Student: The target is DNA-packaging protein FI from Escherichia phage lambda: MTKDELIARLRSLGEQLNRDVSLTGTKEELALRVAELKEELDDTDETAGQDTPLSRENVLTGHENEVGSAQPDTVILDTSELVTVVALVKLHTDALHATRDEPVAFVLPGTAFRVSAGVAAEMTERGLARMQ
The starting design is a 94-residue minibinder: SSNHNEAGVSWEIIEIRKDNGEYGPWFIITILIRRKGKPPVLLTIAFVGQPKSKIMRKADEIRREFEEDFREYGLSDRSGEIAFKEFMRFVIRQ

This is the structural model for those sequences.
């Protein structure tokens, strides 16, 4: 898609949304704005967005022949290195219940749960949880 | 980000962002909720190590969680669904 085509689409989408839209930038920046405005427009009467798995896997093979990160659920449960933390916000994360060896779907603020030490440290650094 | 009002409760999405962490991407949504006669509240929901594809697969579950979270503050399921749709729209673009 050419830059001129992207500009025309941005102008049209801006008119539909009654919004001023920047028409300057690189071709990639313009393409992102088009996608953003289309999503805003679709949200007014639409449904499930497309989940495009990030990769055009084999398209990036010039880069690496291994498909991209193959493990969508990275292993989180090395039970020998779990630590207990307390959620400060609602968290969706791969974790274990505080007292039972069962996975949790989410953790509410104020609730203790167990994750790997590395994940716990990162959560703590970002203010999402505290060490117990 | 739109300000919404419902039955004496106002709410607004303050931020939706993605960060990159050592253990996967982070998606975070922060919602300001104000109720008459009560202190303002920030409702923050973070998705740690949850890639876009996993969030998309769990969309129905996450939507229900948004609705339950909003009900805790006296807001309708429709308001929770609006916030959920804005979050998902952000995630889809990533």
């Amino acid at each position: 898609m050419t830059k001129d085509e992207l500009i025309a689409r941005l102008r049209s989408l801006g008119e539909q949304l009654n919004r001023d839209v920047s028409l300057t930038g690189t071709k990639e920046e313009l393409a992102l704005r088009v996608a953003e405005l289309k999503e805003e427009l679709d949200d007014t009467d639409e449904t499930a967005g497309q989940d495009t798995p990030l990769s055009r896997e084999n398209v990036l093979t010039g880069h690496e022949n291994e498909v991209g990160s193959a493990q969508p659920d990275t292993v989180i449960l090395d039970t020998s290195e779990l630590v207990t933390v307390v959620a400060l916000v609602k968290l969706h994360t791969d974790a274990l219940h505080a007292t039972r060896d069962e996975p949790v779907a989410f953790v509410l603020p104020g609730t203790a749960f167990r994750v790997s030490a590395g994940v716990a440290a990162e959560m703590t650094e970002r203010g999402l949880a505290r060490m117990q | 980000s739109s300000n919404h009002n419902e039955a004496g409760v106002s709410w607004e999405i303050i931020e939706i962002r993605k960060d990159n962490g050592e253990y996967g991407p982070w998606f975070i949504i922060t919602i300001l909720i104000r109720r008459k006669g009560k202190p303002p509240v920030l409702l923050t929901i973070a998705f740690v190590g949850q890639p876009k594809s996993k969030i998309m697969r769990k969309a129905d579950e996450i939507r229900r969680e948004f609705e339950e979270d909003f009900r805790e503050y006296g807001l309708s399921d429709r308001s929770g669904e609006i916030a959920f749709k804005e979050f998902m729209r952000f995630v889809i673009r990533q």
How does it sit on the target?

Tutor: All structures and binding effects here are computed, not measured. The binder's fourth strand pairs with a target strand, T44, A46 and V48 making backbone hydrogen bonds to target K90 and H92. Binder Y23 and W26 lean against the target helix bearing E122 and R126. Salt bridges join binder D19 to target R126, binder E65 and D69 to target K90, and binder K54 to target D73 and D94. This is our first reference, the best design so far.

Student: After A46E, G49H and I92N, does the binder attach better than before?

Tutor: No, it is predicted to attach far less well. Binder E46 keeps the strand pairing but lies against target L91 as well as L128, plausibly a poor place for a charge. In the loop, H49 reaches target V119 and E122, while position 92 stays uninvolved. The blame cannot be divided among the three.

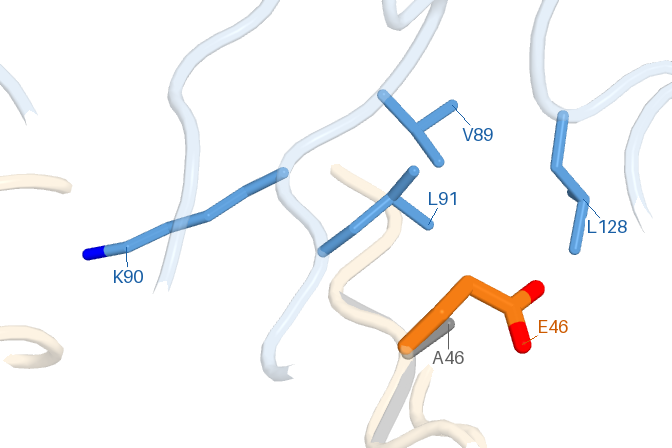
A46E near target V89, K90, L91 and L128, with the old side chain gray, the new one orange and target residues blue. In every panel, a dashed line is a polar contact in that particular model; a bond that most other predictions lack is treated as absent in the text.

Student: Would E22Y with I92Q make binding worse or better?

Tutor: Probably worse, by the prediction. Either residue at binder position 22 makes a backbone hydrogen bond to target E122, and Q92 finds no lasting partner. The pose shifts and binder E65 loses its salt bridge to target K90, which may outweigh new contacts elsewhere.

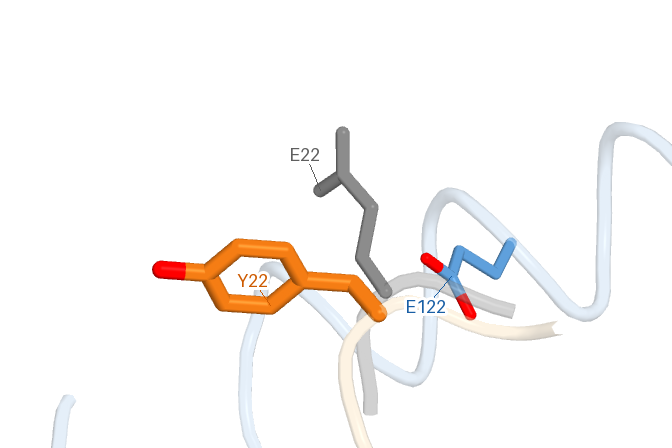
E22Y beside target E122.

Student: How do D19E and K58E affect recognition of the target?

Tutor: Predicted recognition improves greatly, and this becomes the reference. The longer E19 keeps the salt bridge to target R126. Where binder K58 only grazes target H92, E58 hydrogen-bonds to it, and binder F47 and E61 settle against target F106. A carboxylate is a natural partner for a histidine donor, though either substitution could supply the gain.

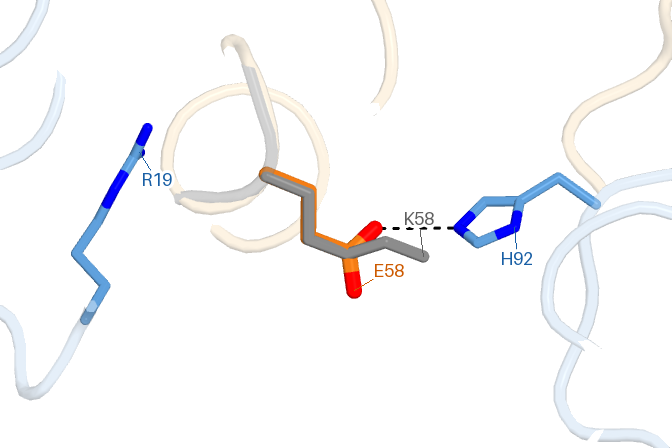
K58E with target R19 and H92.

Student: Where does the design with E22K, E61L and E67I stand?

Tutor: Ahead of the reference in predicted binding, so all three carry forward. Binder K22 retains the backbone bond to target E122 while removing a close pairing of negative charges, a plausible benefit. L61 rests on target F106 as the glutamate does, and position 67 stays off the interface. Their separate contributions are unresolved.

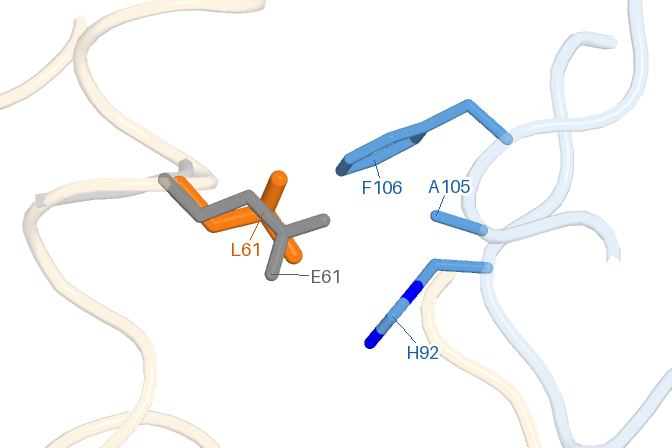
E61L with target H92, A105 and F106.

Student: Were the binder to carry A59Y and R93T, how would it fare?

Tutor: Likely on par with the reference. Unlike alanine, Y59 in the second helix reaches target D20, V21 and S22, and T93 newly brushes target E29. This extra contact brings no predicted advantage, so neither is kept.

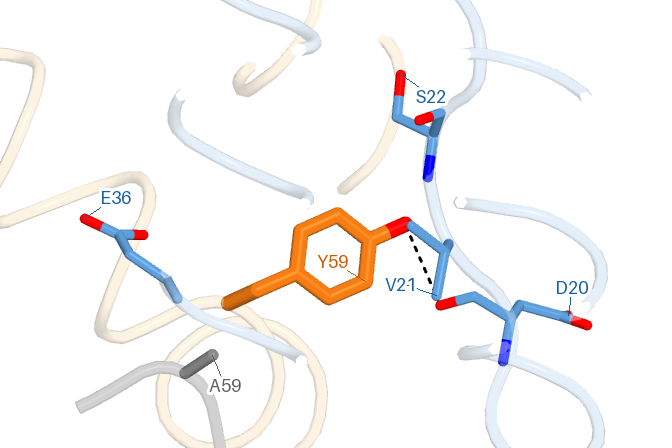
A59Y with target D20, V21, S22 and E36.

Student: Does it attach better after N20E and I92R?

Tutor: No, modelled attachment is about as before. Binder position 20 keeps its backbone hydrogen bond to target R126, which need not depend on the side chain. In the third helix, R92 forms a salt bridge with target E39 where isoleucine has no partner. Exposed charge pairs often yield little because water competes for them.

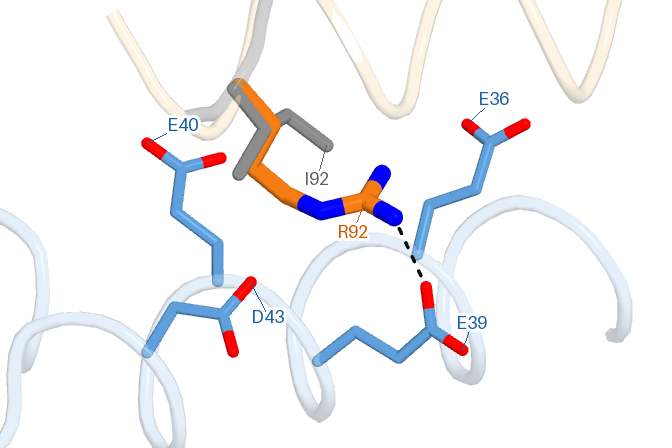
I92R with target E36, E39, E40 and D43.

Student: Would I92R paired with E58Q be worse or better?

Tutor: Neither, in the model. Binder Q58 preserves the hydrogen bond to target H92, suggesting that a negative charge is unnecessary there. R92 now pairs with target E40 but also approaches the positive target R19, and those effects may cancel.

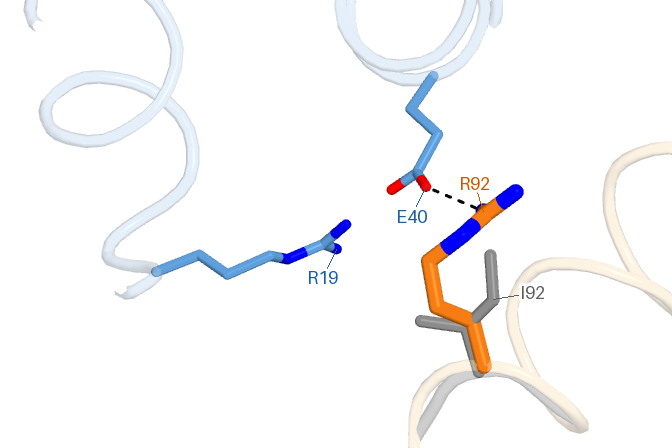
I92R with target R19 and E40.

Student: What do Q50H and E58H do to recognition?

Tutor: Predicted recognition suffers badly. Binder H50 touches target T93 as well as H92, but H58 trades the hydrogen bond to H92 for contact with target Q71. Binder F47 and L61 leave target F106, and V48 loses its backbone bond to target T93. The pair seems to unsettle the central interface.

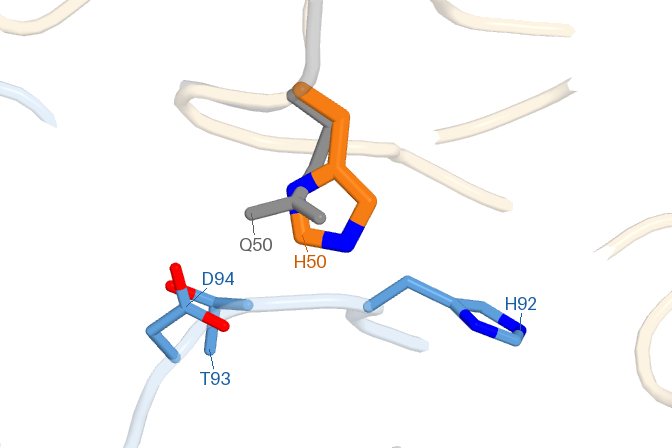
Q50H with target H92, T93 and D94.

Student: Where do Y23I, A46H and Q50S place the binder?

Tutor: Far behind the reference in computed binding. I23 gives up the tyrosine's contact with target G118, and S50 hydrogen-bonds to target H92 instead of packing against it. H46 presses on target V89, L91 and L128, while nearby binder T44 loses its backbone pairing with target K90. Bulk at 46 may pry the strands apart, and it is something both this and the A46E design have, though neither isolates it.

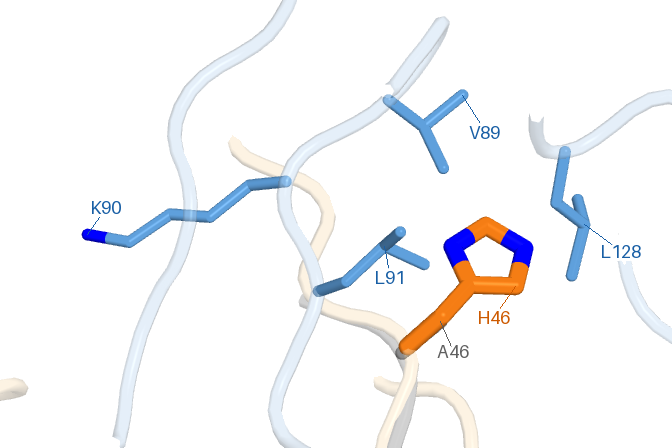
A46H with target V89, K90, L91 and L128.

Student: How would it fare carrying Y23N and Q50M?

Tutor: Likely worse than the reference. Binder N23 still touches target V119 and hydrogen-bonds to E122, but lacks the ring's broader cover of that helix. M50 adds target T93 to the glutamine's contact with H92. Either the lost ring or the lost amide at 50 could be responsible.

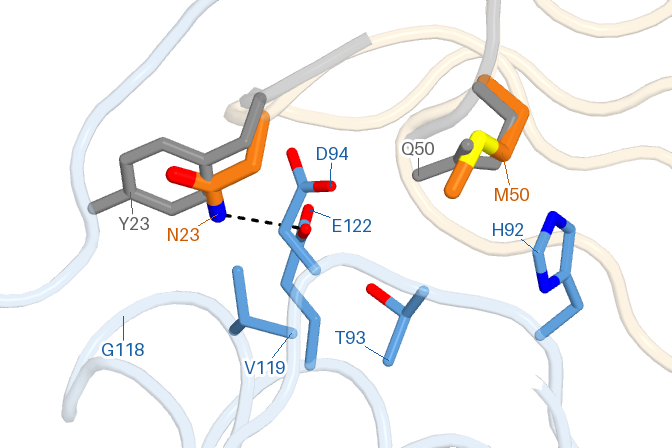
Y23N and Q50M with target H92, T93, D94, G118, V119 and E122.

Student: After W26I, E58T and K85N, does it attach better?

Tutor: No, it is expected to attach about as before. Binder W26 spans target E122, R126 and L128, whereas I26 meets only R126. T58 scarcely reaches target H92, and N85 picks up target E29 and L32. Either the new contacts compensate, or the tryptophan and the hydrogen bond from 58 are dispensable.

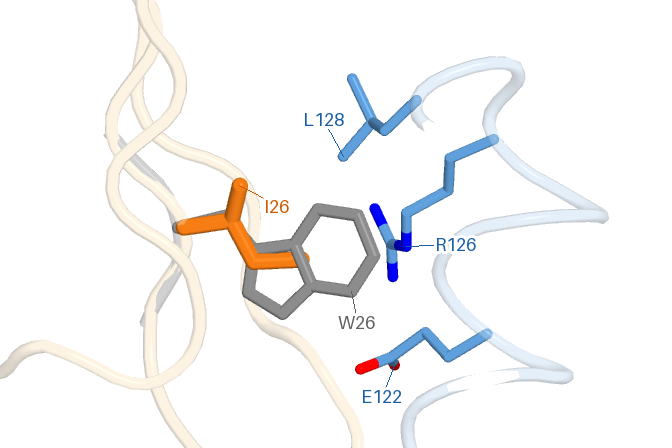
W26I with target E122, R126 and L128.

Student: Would Y23K and I92Q make binding worse or better?

Tutor: Neither, as predicted. Binder K23 only skims target V119 and E122, where the tyrosine packs, and Q92 again stays free. Neighbouring K22 comes to rest on target E122, perhaps making up the difference. So the ring is not essential, which casts more suspicion on the substitutions accompanying Y23I and Y23N.

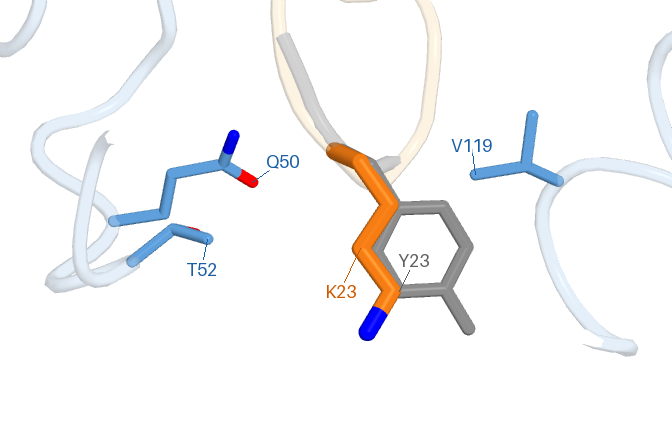
Y23K with target Q50, T52 and V119.

Student: What is the effect of N20D, K54Q and V91K on recognition?

Tutor: It suffers greatly in the prediction. Binder D20 keeps the backbone bond to target R126, and K91 just grazes target R19. Position 54 moves from light contact with target H92 and D94 to target T52 and P53. Binder V48 and E58 lose their hydrogen bonds to target T93 and H92, respectively. That loosening may explain the drop, but no single substitution can be blamed.

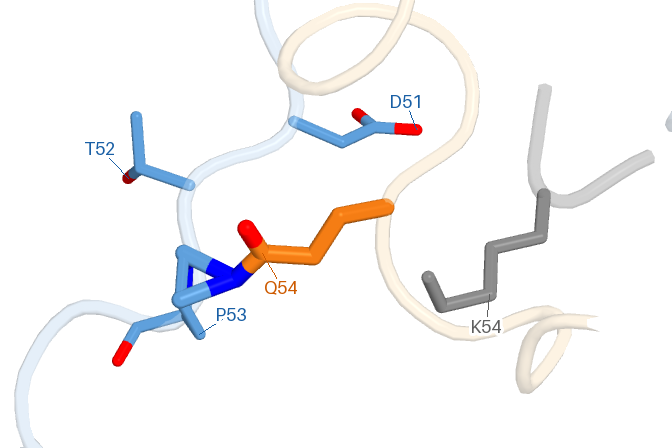
K54Q with target D51, T52 and P53.

Student: Where does the design with W26I and L61E stand?

Tutor: Slightly ahead in predicted binding, so it becomes the reference. Binder I26 again keeps only target R126 of the tryptophan's partners, and position 61 returns to glutamate, still lying on target F106. The binder adopts a different pose, and these contacts do not explain the small gain.

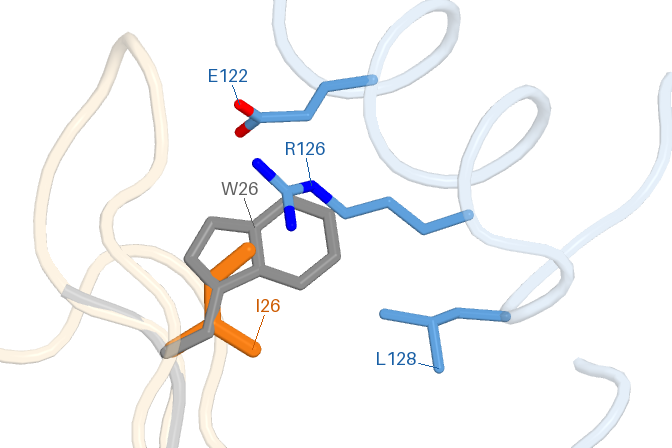
W26I with target E122, R126 and L128.

Student: Were it to carry Q50R, S53T and K85D, how would it fare?

Tutor: Likely worse than the reference. Binder R50 leaves target H92 for T93 and a salt bridge with D94. T53 gains a hydrogen bond to target D43, and D85 has no stable partner. Meanwhile binder E58 lets go of target H92, and F47 and E61 come off target F106. The new polar contacts apparently fail to repay those losses.

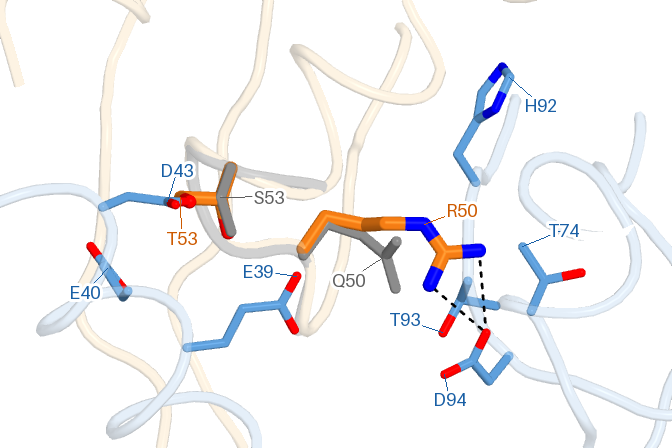
Q50R and S53T with target residues including D43, H92, T93 and D94.

Student: Which design is best overall?

Tutor: The one carrying D19E, E22K, W26I, K58E and E67I relative to the start: SSNHNEAGVSWEIIEIRKENGKYGPIFIITILIRRKGKPPVLLTIAFVGQPKSKIMREADEIRREFIEDFREYGLSDRSGEIAFKEFMRFVIRQ
It is predicted to bind far better than the starting design, and its interface is modelled with confidence.

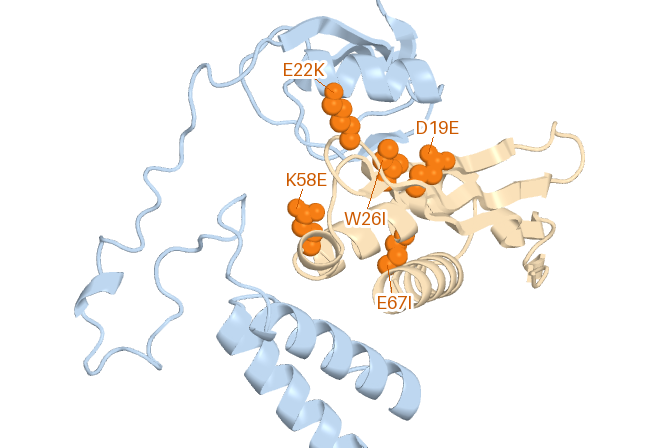
The whole final complex, with the target pale blue, the binder pale orange and side chains that differ from the start as orange spheres.

Student: What does this target want from a binder?

Tutor: The predictions favor a binder strand, residues 44 to 48, paired with the backbone of target K90 and H92, with a small alanine at 46 and an aromatic F47 against target H92 and F106. Around it they favor complementary charges: binder E19 for target R126, E65 and D69 for target K90, K54 for target D94, and lysine over glutamate at 22, near target E122. Beside target H92, they favor glutamine at binder position 50 and glutamate or glutamine at 58, with threonine tolerated in one combination. Binder positions 23 and 26 need not be aromatic, and 61 meets target F106 as either leucine or glutamate.

They argue against enlarging binder A46 or replacing binder Q50, since every such design falls behind, and against chasing peripheral contacts at the expense of target H92, T93 and F106. Because the substitutions come in groups, each preference for a single position remains an inference.